Covering a site that mixes greasy side chains with charged and polar groups poses a chemical problem: burying the greasy parts is favorable, but polar groups that lose their water need new partners. A 66-residue minibinder faced such a site on a bacterial peptidyl-prolyl cis-trans isomerase. All structures here, and all gains, losses and ties, were computed rather than measured.

Target sequence: MKTATIETNKGIITLELYDDKTPKTVANFEKLAGEAYYDGLKFHRVIEDFMIQGGCPKGDGTGGPGYTFEDEFHPDLKHDGPGVLSMANAGPNTNGSQFFITHVETSWLDGKHSVFGRVTEGQDVVNAIQQGDEIKKVTVSS

Starting binder: SKRNKEVLREIITFAIEESGLSKEELRERLRELAKKGYSAKYIEEVFKELREEYGLEDVEIELINQ

Structure prediction before any mutation:
Amino acid sequence: MKTATIETNKGIITLELYDDKTPKTVANFEKLAGEAYYDGLKFHRVIEDFMIQGGCPKGDGTGGPGYTFEDEFHPDLKHDGPGVLSMANAGPNTNGSQFFITHVETSWLDGKHSVFGRVTEGQDVVNAIQQGDEIKKVTVSS
Amino acid sequence: SKRNKEVLREIITFAIEESGLSKEELRERLRELAKKGYSAKYIEEVFKELREEYGLEDVEIELINQ
Repeated sequence: MKTATIETNKGIITLELYDDKTPKTVANFEKLAGEAYYDGLKFHRVIEDFMIQGGCPKGDGTGGPGYTFEDEFHPDLKHDGPGVLSMANAGPNTNGSQFFITHVETSWLDGKHSVFGRVTEGQDVVNAIQQGDEIKKVTVSS
Repeated sequence: SKRNKEVLREIITFAIEESGLSKEELRERLRELAKKGYSAKYIEEVFKELREEYGLEDVEIELINQ
């Protein structure tokens, strides 16, 4: 089980990553975090009572790391409450760098977005994030 | 809130633009929103506006009187 921290201008979000169930997705996130890819990026899309979305190098939803990879769905991993960490995409098998964290249950996204973690501390930070807030640093540790 | 029409528009727009849903999958998602307590009236109003904007005029839904 791997742990991530997302440091923001509003505080720290601590997450558990499902590296056993979603190894490709977690490895991609860990690699990008280790390259400081997310440092200084924004939460460019925040929708009230839905989710916060970030990880776009262009800051407008159109950017990614120059590659895409396949969806990684697991029957035990669902958008079943607040604090679900999942991949944003532009349709099937278009995962890149962008991710979102839920405010609430968003179960209608199950089977369409790869869930790869959950918030263990800092849901209050997630809930306080507004559009334009900064990702200062992402760290993944074992 | 689930009844806030403006938030509902943003949620449905997310589904249209970023989730890659087929037309039938999109219909299913709208039905699921109604089952979760979003106003069927507002879902139909919002989708009617959005389908014109996104060229989805052939996608029909009927949630009211269901």

The starting design, the first running best, had no reliably modelled position on the target. Replacements always refer to the binder.

## Variant 1: F14Y and E32D

F14Y added a hydroxyl to a ring in the first helix, and E32D shortened an acid in the second. Neither original residue had assignable contacts. The variant seemed, in the prediction, to bind less strongly than the running best. Its placement stayed uncertain, leaving no contacts to explain the drop.

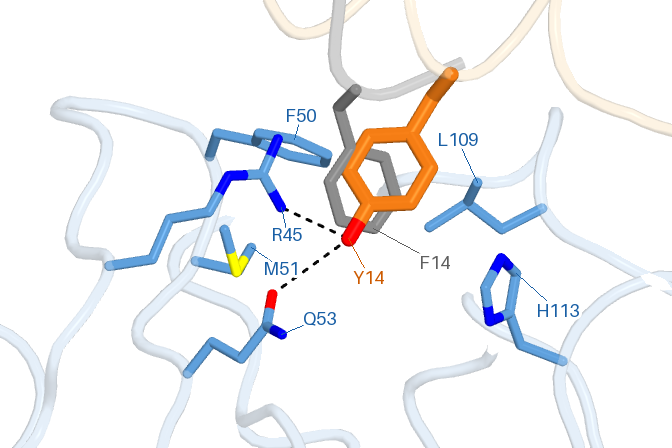
F14Y with target R45, F50, M51, Q53, L109 and H113; close-ups show the old side chain in gray, the new in orange and target residues in blue. In every panel, a dashed line is a polar contact in that particular model; the description keeps to bonds found in a majority of the models.

## Variant 2: I11N and E17D

In the first helix, I11N made a hydrophobic residue polar and E17D shortened an acid, both at positions without known partners. The predicted call was reduced binding. No dependable pose emerged. Asparagine and aspartate both suit helices poorly, which may have contributed.

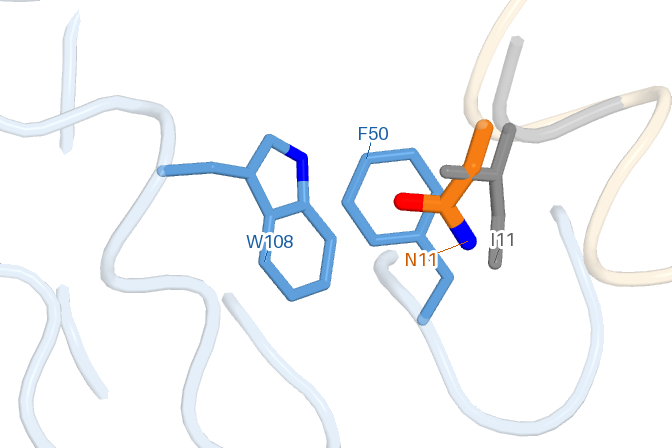
I11N with target F50 and W108.

## Variant 3: F14I and E25Y

F14I exchanged the ring for a branched side chain, while E25Y put a ring in place of a second-helix acid. The old residues' contacts were undefined. What the pair produced was weaker predicted binding. The binder still lacked a settled position, and neither replacement could be blamed separately.

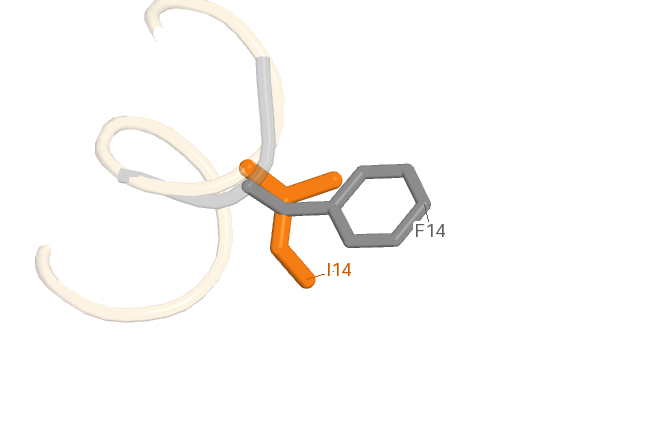
F14I, with the old binder overlaid on the new pose and no target residue near enough to draw.

## Variant 4: T13S

T13S removed a methyl group from a first-helix threonine with no established partner. In silico, affinity was about on par with the running best, which was retained. The pose remained unresolved, and the methyl appeared to matter little in this background.

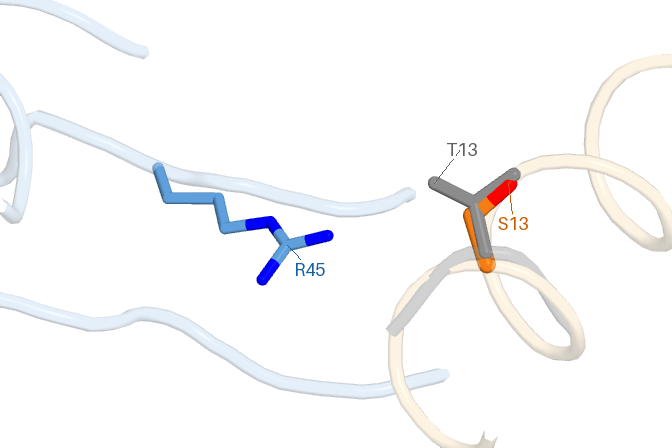
T13S with target R45.

## Variant 5: F14Y

F14Y was made alone, on a phenylalanine whose contacts were still unknown. The result was a predicted affinity loss, again without a trustworthy pose. The added hydroxyl was thus unfavorable even without E32D, although no contacts showed why.

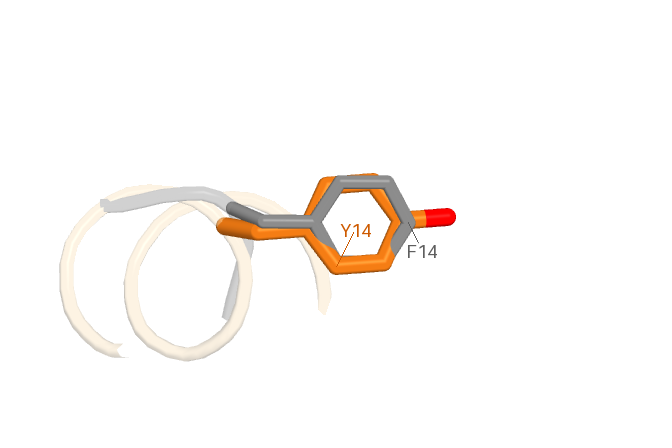
F14Y, with the old binder overlaid on the new pose and no target residue within drawing range.

## Variant 6: F14M and L21V

F14M substituted a flexible, sulfur-containing chain for the ring, and L21V shortened a leucine in the loop between the helices. Neither old residue could be placed against the target. Predicted binding was diminished. Keeping both positions hydrophobic did not settle the pose, and the cause of the decline was unclear.

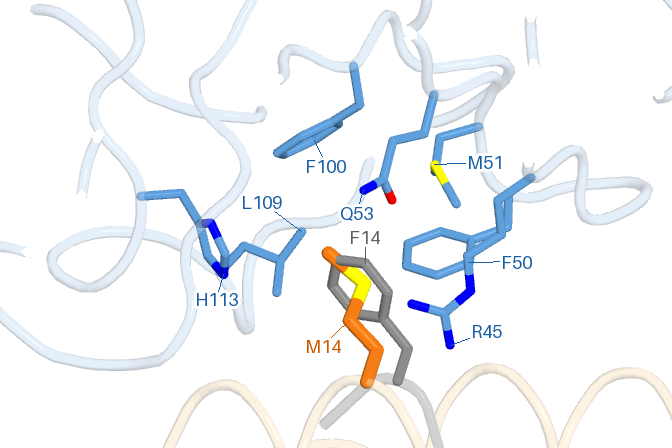
F14M with target R45, F50, M51, Q53, F100, L109 and H113.

## Variant 7: E10F and F14Y

E10F replaced an acid with a ring one helical turn from F14Y, at positions still lacking defined contacts. The variant appeared to bind less strongly in the model than the running best. Its placement was unreliable, and the extra ring evidently failed to offset the tyrosine. The starting design remained the running best.

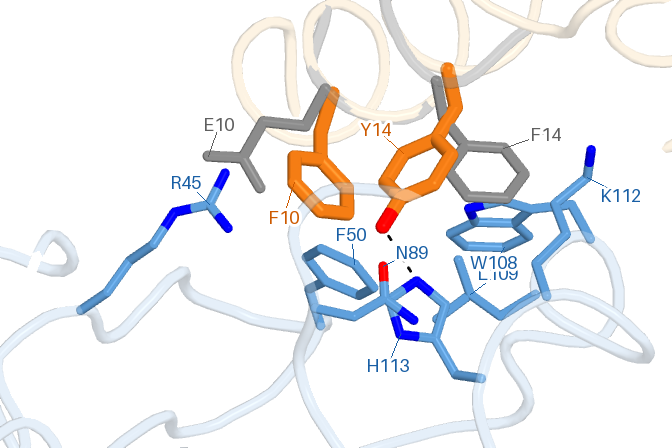
F14Y and E10F with target R45, F50, W108, L109 and H113, the old binder overlaid on the new pose.

## Variant 8: F14W

F14W enlarged the phenylalanine, which had no assignable partners, to a two-ring indole. The predicted call was enhanced binding, and this became the running best.

The binder now adopted a well-defined pose. W14 packed against target R45, I47, F50, M51, L109 and H113 and hydrogen-bonded to Q53. Tryptophan probably suited this pocket because it combines a broad nonpolar face with an NH that can satisfy a polar partner. Tyrosine also offers a ring and a donor, but in a different shape, so geometry likely mattered.

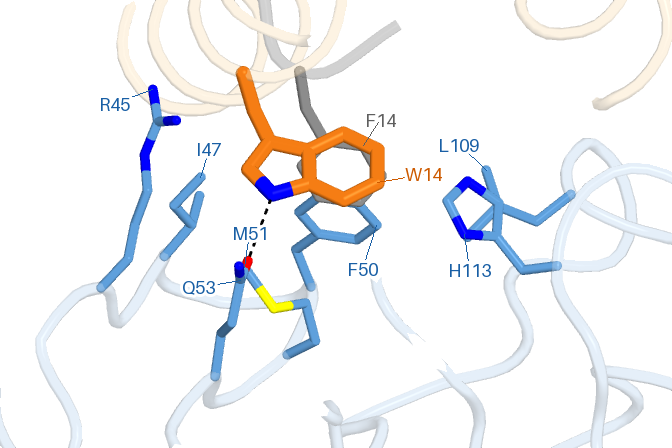
F14W with target R45, I47, F50, M51, Q53, L109 and H113.

## Variant 9: W14L and R29K

W14L shrank the residue occupying that pocket and bonding to target Q53. R29K altered a second-helix arginine that lay against target W108 and K112. Together they produced much weaker predicted binding, and the defined pose was lost. Leucine has neither the indole's area nor its donor, making it the likelier cause, though R29K was not tested separately.

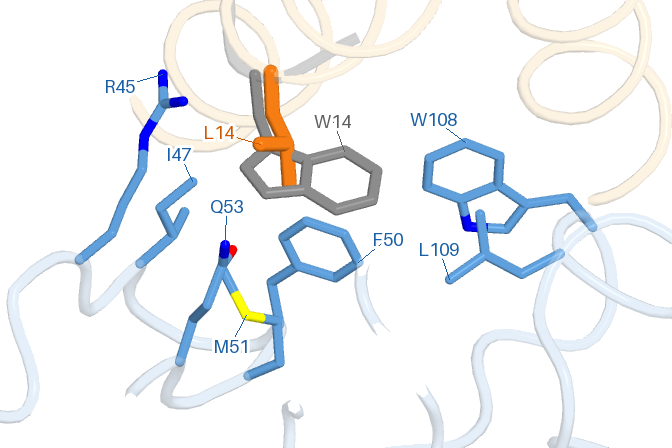
W14L overlaid on the earlier pose, with target R45, I47, F50, M51, Q53, W108 and L109.

## Variant 10: E18Q and R29S

E18Q neutralized a first-helix glutamate that only grazed target N89 and A90. R29S cut back the arginine resting on target W108 and K112. In silico, affinity improved over the running best, and both replacements were carried forward.

Q18 hydrogen-bonded to the backbone of target N89, made a backbone-to-backbone hydrogen bond with G91 and packed against H113. S29 kept contact with W108. An amide can donate hydrogen bonds where a carboxylate cannot, which plausibly suited this target loop. Removing a positive charge beside target K112 may also have helped.

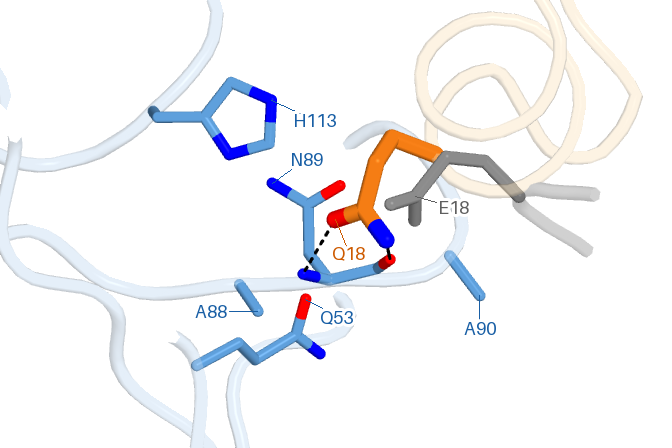
E18Q with target Q53, A88, N89, A90 and H113.

## Variant 11: L33K and Y38W

L33K put a charge on a second-helix position that packed against target W108. Y38W enlarged a loop residue that brushed target D49 and W108. The result was a large predicted affinity loss, with no reliable pose remaining. Lysine may have spoiled the nonpolar cover over W108, or the bulkier loop residue may not have fitted.

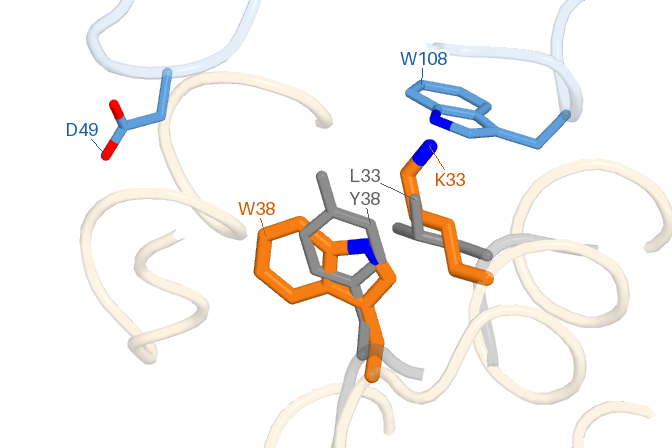
L33K and Y38W overlaid on the earlier pose, with target D49 and W108.

## Variant 12: E10V and S19Y

In the first helix, E10V replaced a glutamate lying against target I47, and S19Y enlarged a serine in marginal contact with target A90 and G91. Predicted binding was greatly diminished, and the binder could no longer be placed dependably. Tyrosine may have crowded the target loop engaged by binder Q18, while valine's shorter reach and lower helix preference could also have hurt.

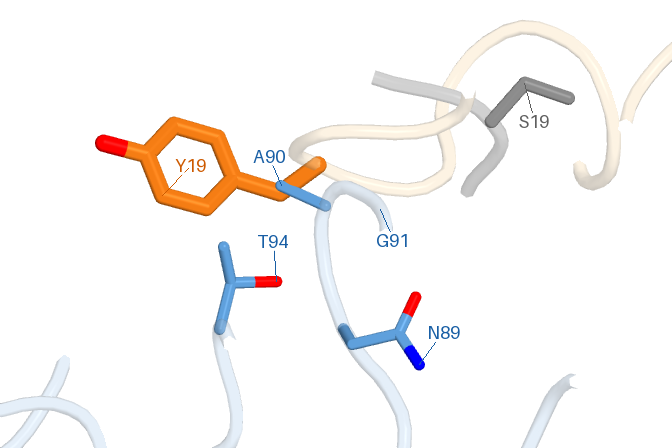
S19Y overlaid on the earlier pose, with target N89, A90, G91 and T94.

## Variant 13: T13I and K36S

T13I made a threonine at the fringe of target R45 nonpolar. K36S removed a second-helix lysine that formed a salt bridge with target E105 and a hydrogen bond to S107. The variant seemed, by prediction, to bind more strongly than the running best, and took its place.

I13 still only skimmed R45. S36 gave up the lysine's polar bonds and packed against target W108, while binder E25 gained a salt bridge to target K112. The second helix may have settled differently, and exposed salt bridges are often worth little, but neither replacement could be credited alone.

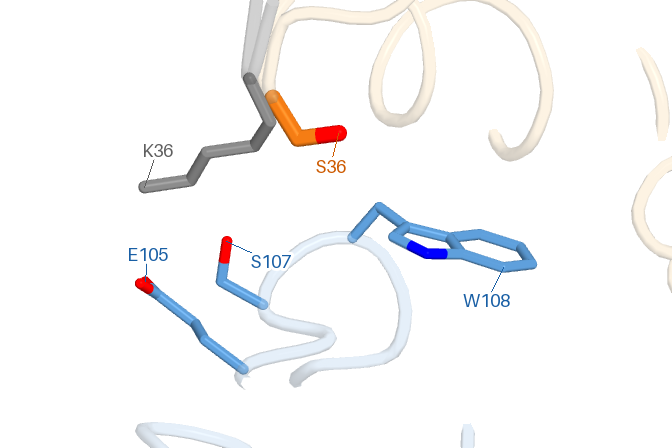
K36S with target E105, S107 and W108.

## Variant 14: E32S and E60K

E32S shortened a glutamate that packed against target W108, and E60K reversed a loop charge with no persistent target contact. The predicted call was essentially unchanged binding, so neither was kept. S32 still touched W108 and K60 found no steady partner, suggesting that this contact needed neither a long side chain nor a charge.

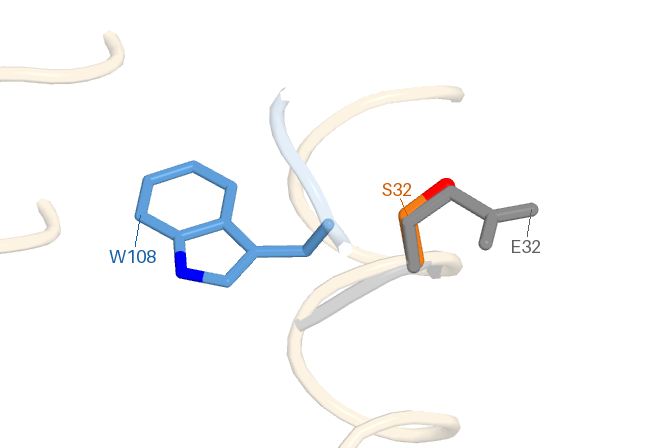
E32S with target W108.

## Variant 15: R3H and W14F

R3H changed a loop residue near the N-terminus that had no lasting target contact. W14F restored phenylalanine where tryptophan bonded to target Q53 and filled the pocket, by now also touching F100 and W108. What the pair produced was weaker predicted binding.

F14 kept target R45, F50, M51, L109 and H113 but lost I47, F100, W108 and the Q53 hydrogen bond. Binder A15 also lost contact with W108. Since H3 likewise made no steady contact, the smaller, donor-free ring was the probable cause. The pose survived, suggesting that the rest of the interface now helped hold it.

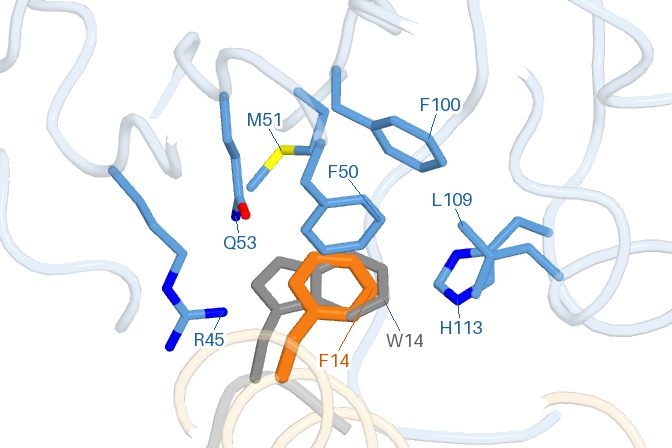
W14F with target R45, F50, M51, Q53, F100, L109 and H113.

## Variant 16: I13H and S29Y

I13H placed an imidazole at the position skimming target R45. S29Y enlarged a serine that by now only grazed target W108 and K112. In silico, affinity improved over the running best, and both replacements were kept.

H13 remained peripheral, and binder A15 lost its packing against W108. Y29, however, packed against target W108, L109, K112 and H113 and hydrogen-bonded to H113. An uncharged ring with a polar tip plausibly covered this patch better than serine or the earlier basic residues, although its effect was not isolated.

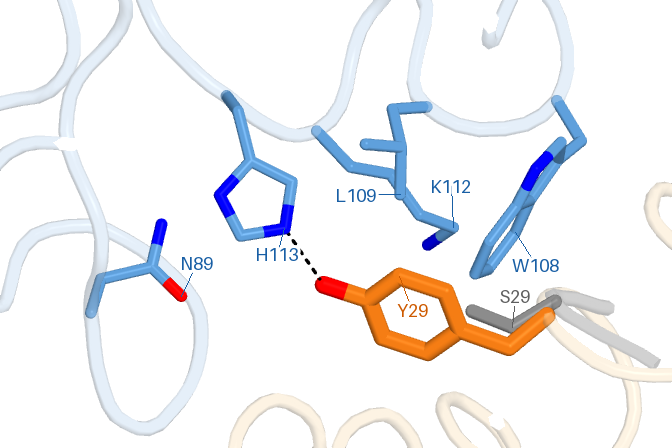
S29Y with target N89, W108, L109, K112 and H113.

## The final design and what the predictions favored

Variant 16 was the best overall, with a confidently modelled interface and far better predicted binding than the start. It carried T13H, F14W, E18Q, R29Y and K36S.

Final binder: SKRNKEVLREIIHWAIEQSGLSKEELREYLRELAKSGYSAKYIEEVFKELREEYGLEDVEIELINQ

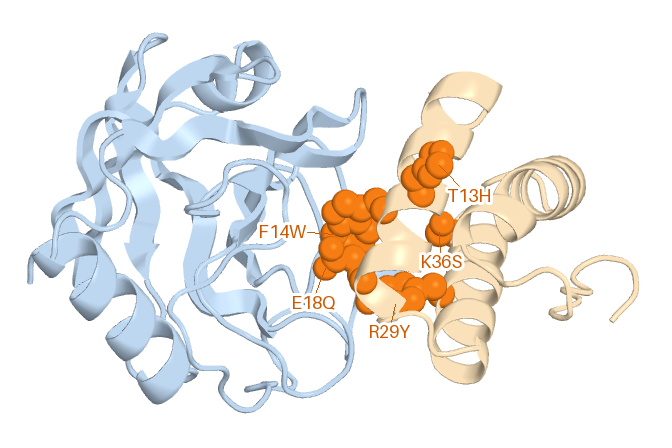
The final complex, with the target pale blue, the binder pale orange and side chains differing from the start as orange spheres.

Above all, the predictions favored tryptophan at binder position 14, filling the pocket around target F50, M51 and L109 while bonding to Q53. They also favored designs with a neutral amide at 18 for the target's N89 backbone and a hydrogen-bonding aromatic at 29 for target H113, though each arrived with a second replacement.

Around these, binder I11, Y29, E32, L33 and S36 covered target W108, and V7 and E10 lay against target E48 and I47. Binder acids met the target's positive charges, E17 pairing with R45 and both E25 and E28 with K112, while the backbone of binder S1 bonded to target D49. Positions 13 and 32 appeared tolerant.

The predictions argued against smaller residues or tyrosine at 14. On the weaker evidence of paired replacements, they also discouraged lysine at 33, extra bulk at 19 or 38, and valine at 10.